Side-chain changes in a nanobody against BolA

Target, a BolA protein from Pseudomonadota: MGMKDAIAAKLTAGLSPTHLSVTDESDRHIGHSGWREGGETHFRVDITSPAFAGKSRIERHRMVNALLAEEFARGMHALAVTARAPGE

Starting nanobody (VHH): QLQLQESGPGLVKPSETLSLTCTVSGGSIDDDDYEWSWIRQPPGKGLEWIGHILFGEFTIYNPSLKNRVTISVDTSKNQFSLKLSSVTAADTAVYYCARNDLQYADEDSRGQGTLVTVSS

Predicted complex (target, then binder):
């Protein structure tokens, strides 16, 4: 299972999103040698979930990061997150 | 303009605690737009993520290390730190601190690295 699919599966299972987009942005990070050049190191997540209702931006980032420790250990170097509750 | 500089002892005895500090200049450790990470590269191997800290208090660690690792922040000194307990020769590596953007993943920075050797 590729990193993008693994991220999507973890977030779907943990947060039951109504919208989820996972994008590999690794090509935008020229000069980050030493990680795994050639992709799967930098990701963007755009996620809408009822689980975020009433949660601050900080809490939402914590919720997403807590689900993805294995993906960071596999070589995800950086994660950009936009997290919304429905209707935001 | 942002600079990250690792510091700490280059030699640590087995079973002791490895302790490193990253000094941040040209930016603020308090900036909620960023996360602050430790990574390492053992000799002849690839980079390994150790963990990161968000918002000065929320930590997440590599599952293989999490029982031995602590990352913390000192906002008054604009620094964040790594402690890795109970080290063995397998913990010998070049250690790097890094900053990653939480919203725009195209602003990453990494220090020059510091070698830590675990040896009697």

The site spanned a helical face of the target (R57 to A73), neighbouring strands (H42 to R44, A78 to V81) and loops carrying H29 and W35. The nanobody's CDR2 lay against the helical face, while CDR3 reached the strands and target H29, with binder L102 pairing backbone to backbone with target V81. Framework residues covered target W35. Numbering is sequential along each chain and follows no antibody scheme. All structures and binding outcomes here came from prediction, and none was measured.

1. N100F+Y104N was predicted to be harmless, with no clear benefit. Binder F100 rested on target A78 as the asparagine had, and position 104 only grazed target R44 and A80 with either side chain. Binder L47 picked up contact with target H77, but the larger ring at 100 apparently found little more to bury. The starting design remained the running best.

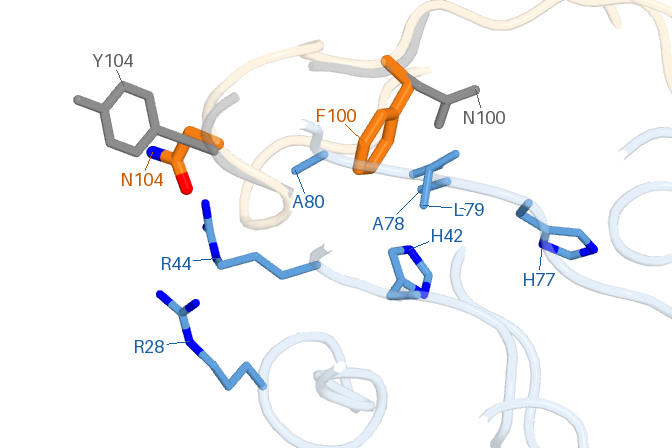
N100F+Y104N near target R44, A78 and A80, with old side chains gray, new ones orange and target residues blue. In every panel, a dashed line is a polar contact in that particular model; the discussion ignores those that don't recur across predictions.

2. With D33Y+I60S+D101M, predicted binding was far weaker, and the changes were dropped. Binder I60 had covered target N65, A66 and A69, whereas the two aspartates only skimmed the target. Serine may have been too small and polar for that helical patch, but the variant could not be placed reliably, and no single change could be blamed.

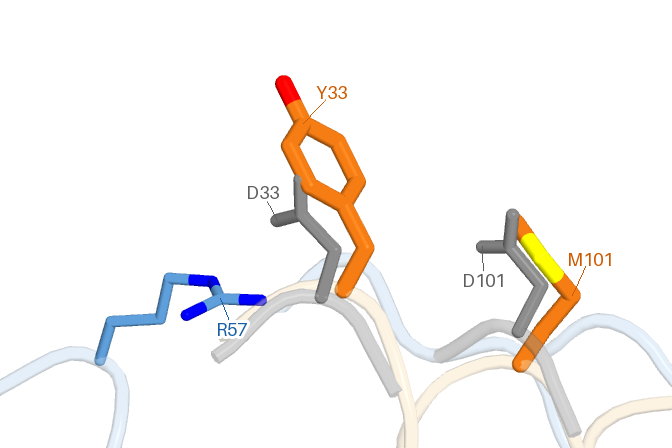
D33Y and D101M near target R57, with the variant laid onto the earlier design's pose.

3. D32Y+D108Q was predicted to be harmful and was not kept. Binder D32 had hydrogen-bonded through its backbone to target R57, and binder D108 had bonded to target H42. No dependable bound structure emerged. A bulky ring at 32 or the removal of two negative charges could have been responsible.

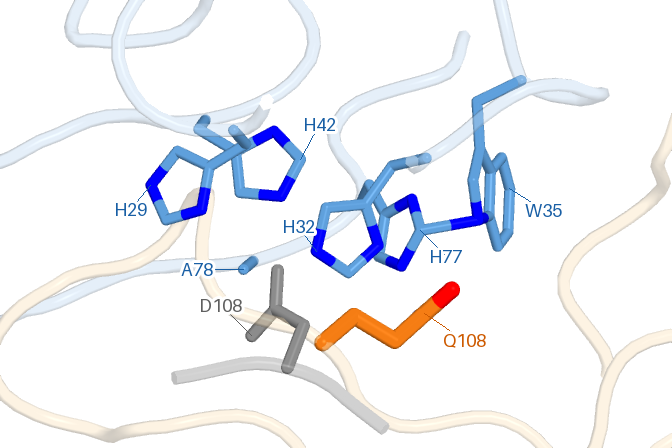
D108Q near target W35, H42 and H77, overlaid on the earlier design's pose.

4. Computed binding held level with D32T+N100Q. Binder T32 kept the backbone bond to target R57 and added a further hydrogen bond to it, while binder Q100 sat on target A78 as before. An exposed hydrogen bond often just replaces one with water, which may be why it bought nothing. The start was retained.

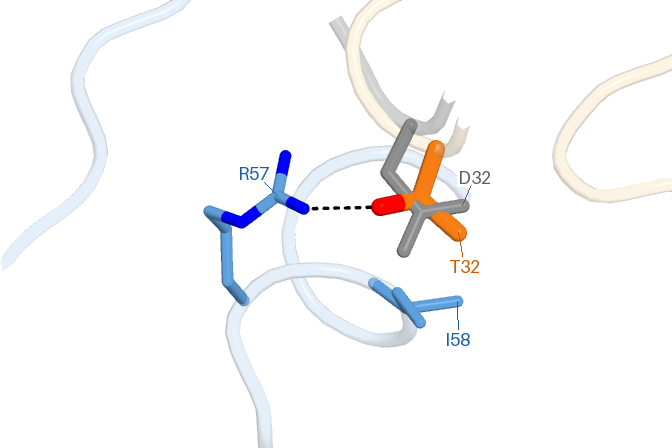
D32T beside target R57 and I58.

5. D32E+A105V+D108I left predicted affinity about the same, so the running best stood. Binder positions 32 and 105 kept their backbone bonds to target R57 and H29, respectively, and the valine added packing against target H42, R44 and A80. Position 108 exchanged its hydrogen bond to target H42 for contact with target W35 and H77. Gains and losses may have cancelled.

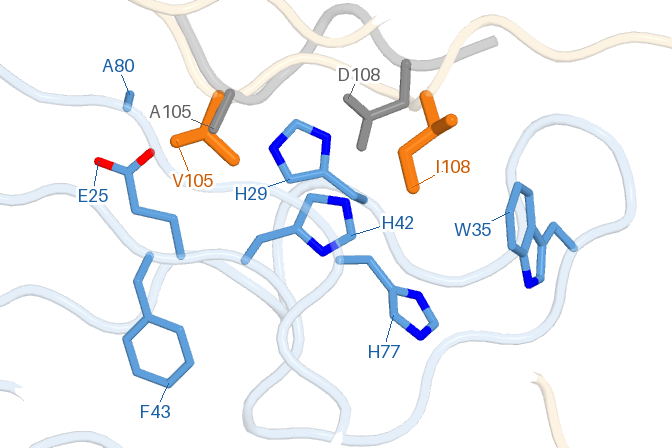
A105V and D108I among target H29, W35, H42, H77 and A80.

6. D32E+Q103D was predicted to bind far better and became the running best. Binder D103 kept the backbone bond to target R44 and formed a salt bridge with target R57, which neutral glutamine could not do. Binder E32 bonded just as D32 had. Elsewhere, binder F58 and P63 gained contact with target A66 and E70, respectively, and binder L102 left target H61. The new charge pair was a plausible explanation, although Q103D was never tried alone.

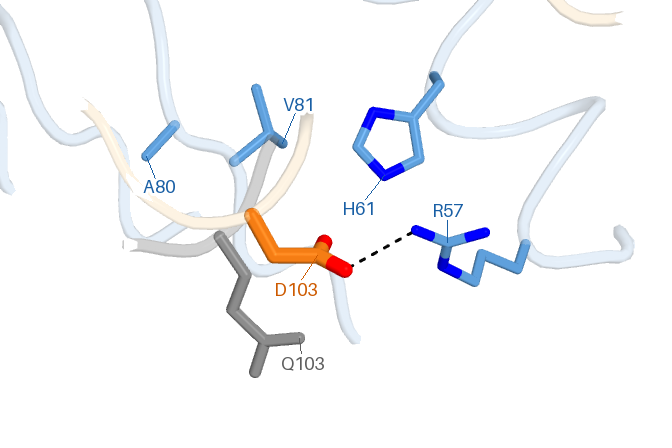
Q103D with target R57, H61, A80 and V81.

7. I60V+E107D was predicted to be harmless, but no improvement, and was not carried forward. Binder V60 covered target N65 and A69 as isoleucine had, suggesting that a slightly smaller branched hydrophobe was enough. Position 107 stayed at the fringe, brushing target H29 instead of S33.

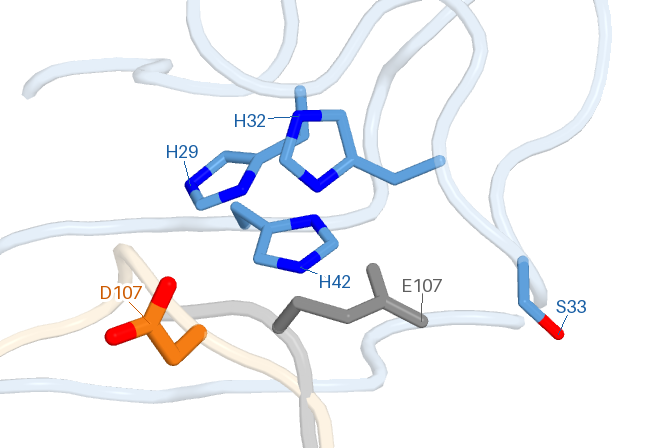
E107D near target H29, H32 and S33.

8. Computed binding went down sharply with F58E+E107T, and both were discarded. The binder's F58 ring had lain against target R62 and A66, whereas glutamate made only a backbone hydrogen bond to that arginine. Binder T107 remained peripheral. Among other shifts, binder F55 lost target H61 and binder L102 regained it. Loss of aromatic packing seemed the likelier cause, though the pair was not separated.

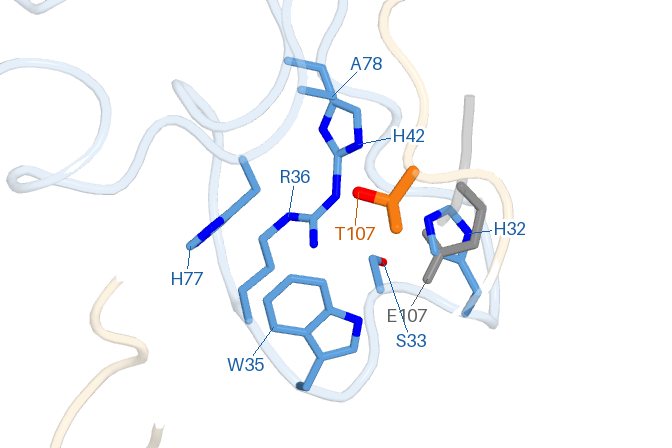
E107T near target S33, W35, H77 and A78.

9. For I60T+E107L, predicted affinity was lower, leaving the round 6 design in place. Binder T60 held target A69 but lost N65, and binder F58 shifted from target A66 to target I58. Binder L107 hardly reached target H29. Threonine is close to valine in shape, so its hydroxyl may have suited this patch poorly, but a leucine with little to pack against could also have cost something.

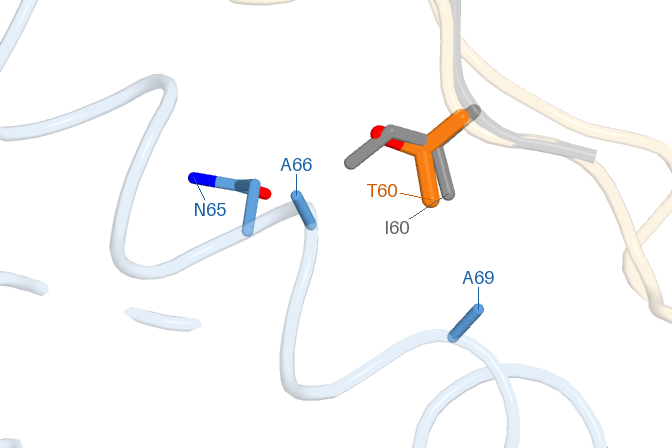
I60T against target N65, A66 and A69.

10. A105V alone was predicted to be helpful and joined the running best. Alanine had touched target A78 and A80 and made a backbone bond to target H29. Valine instead packed against target E25, H29 and H42. Binder D103 gained a hydrogen bond to target H61 and binder D108 one to target H42, while binder F58 lost target A66. The extra bulk probably seated CDR3 better. In round 5, its companion changes or the different background may have hidden that benefit.

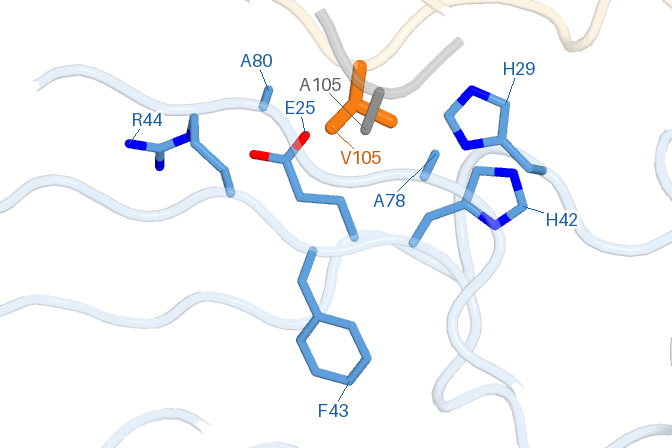
A105V among target E25, H29, H42, A78 and A80.

11. D33W+F58Q+D106P was predicted to bind far worse and was set aside. It removed the salt bridge from binder D33 to target R57 and the ring lying on target R62. It also put proline, which restricts the backbone and lacks an amide hydrogen, where the binder's backbone had bonded to target H29. Any of these could have mattered, and the variant's placement was too uncertain to tell.

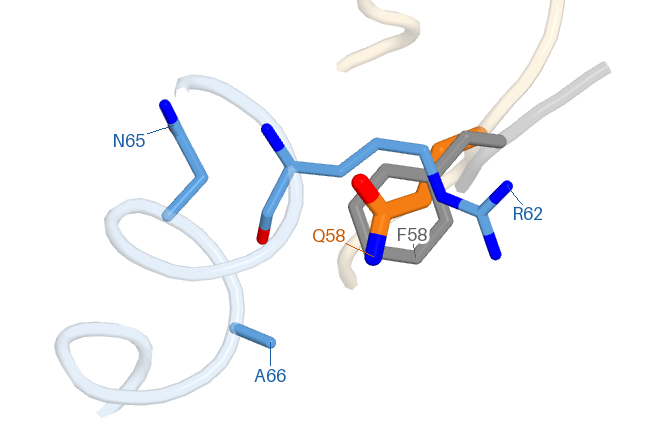
F58Q beside target R62, N65 and A66.

12. Predicted binding was much weaker with L102P+D103S, and neither change was kept. Binder L102 had paired with the backbone of target V81, and binder D103 had engaged target R57 and H61. The variant gave no trustworthy complex. Proline could have disrupted the strand pairing, and serine had no charge to offer the arginine.

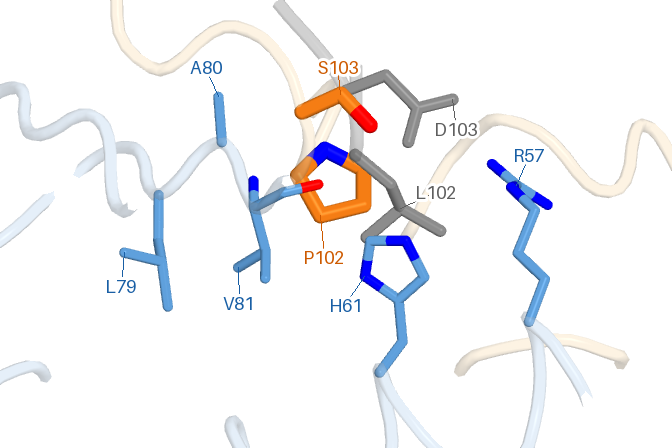
L102P+D103S near target R57, H61 and V81, superimposed on the earlier design's pose.

13. F58D+N100S+E107Q was predicted to be very harmful, so the round 10 design stayed. Binder D58 formed a salt bridge with target R62, while positions 100 and 107 had little or no contact before or after. Some packing appeared elsewhere, but binder E32 lost its bond to target R57, and binder W49 and L54 came off target A73 and N65. As in round 8, an acid seemed a poor substitute for the ring, although the other changes may have contributed.

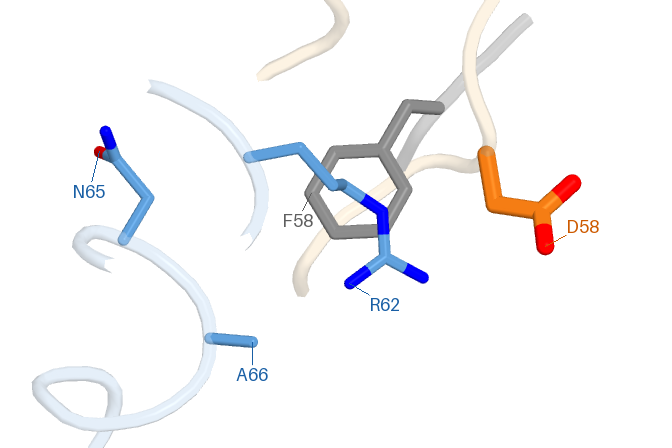
F58D beside target R62, N65 and A66.

14. Computed binding went up with E35Y+D108Y, which became the running best. Binder E35 had only skirted target N65, F72 and H77, whereas tyrosine reached the backbone of target L79 with a hydrogen bond. Binder Y108 gave up target H42 to lie against target W35. Binder N100 also bonded to the backbone of target H77, and binder V105 gained target A80. Either tyrosine, or both, could have supplied the gain.

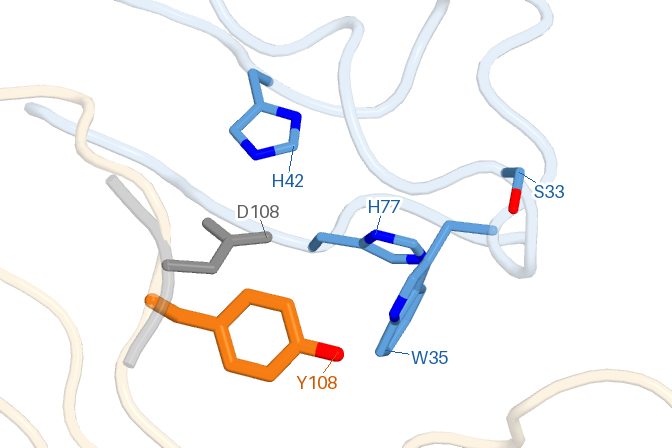
D108Y near target W35, H42 and H77.

15. E107D by itself left predicted binding essentially unchanged and was not adopted. The binder's glutamate had no consistent partner, while aspartate hydrogen-bonded to and packed against target H32. The new contacts did not explain the flat result, unless they were too exposed to count for much.

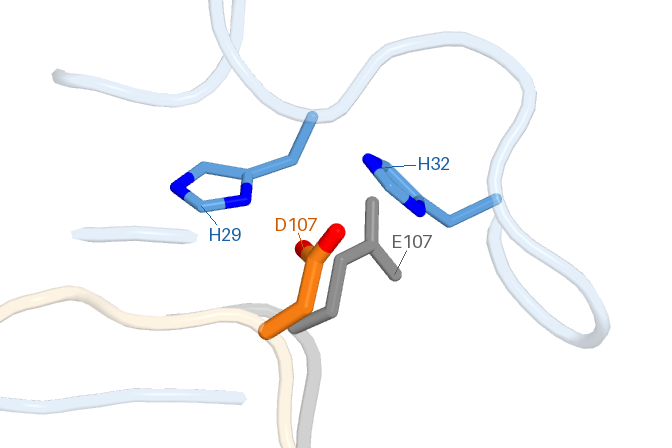
E107D beside target H29 and H32.

16. With I60V+E107D+Y108D, predicted affinity was higher, and all three changes were kept. Binder V60 held target N65 and A69 but lost A66, and binder D107 just brushed target H29. The restored D108 left target W35 to bond with and pack against target H42. Binder N100, D103 and V105 lost contacts with target H77, R44 and A80, respectively. Since I60V+E107D had made no difference in round 7, the return to H42 was a plausible source of the gain. That would also point to binder Y35 as the useful part of round 14, though neither was isolated.

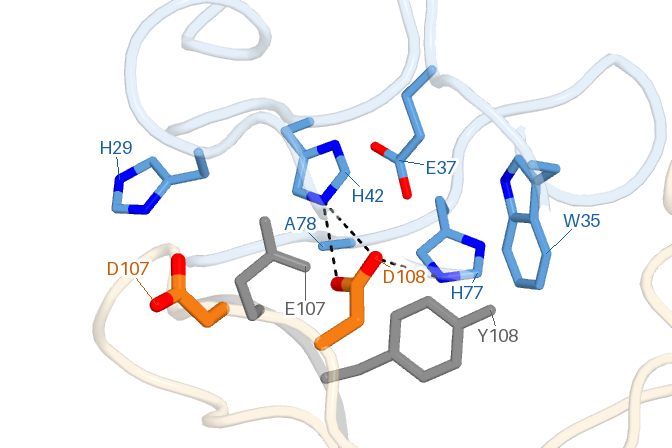
Y108D and E107D near target H29, W35 and H42.

The round 16 design was the best overall, with a confidently modelled interface and far stronger predicted binding than the start. It carried D32E+E35Y+I60V+Q103D+A105V+E107D.

Final sequence: QLQLQESGPGLVKPSETLSLTCTVSGGSIDDEDYYWSWIRQPPGKGLEWIGHILFGEFTVYNPSLKNRVTISVDTSKNQFSLKLSSVTAADTAVYYCARNDLDYVDDDSRGQGTLVTVSS

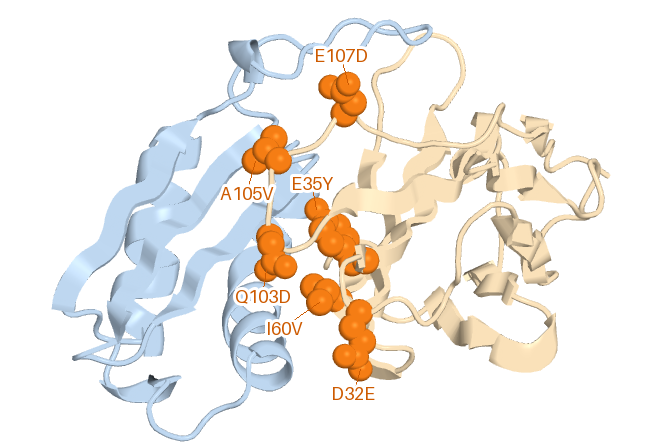
The whole final complex, with the target pale blue, the binder pale orange and side chains that differ from the start as orange spheres.

On the target's helical face, the predictions favored aromatic and hydrophobic cover. Binder F55 and F58 lay around target R62, isoleucine or valine at binder 60 covered target N65 and A69, and binder W49, H52 and L54 completed the patch. Near target R57 they favored acids, with binder D33 and D103 both forming salt bridges.

Along the strands, they favored a backbone at binder 102 able to pair with target V81, and valine over alanine at binder 105, the only gain traced to a single change. With less certainty, they favored tyrosine at binder 35 reaching target L79 and aspartate at binder 108 facing target H42. Binder positions 100, 104 and 107 tolerated some substitutions without clear benefit.

The predictions disfavored variants with polar or acidic replacements for binder F58, serine or threonine at 60, large aromatics at 32 or 33, or proline at 102 or 106. Each of those came with other changes, so they are warnings about combinations, with the individual costs still uncertain.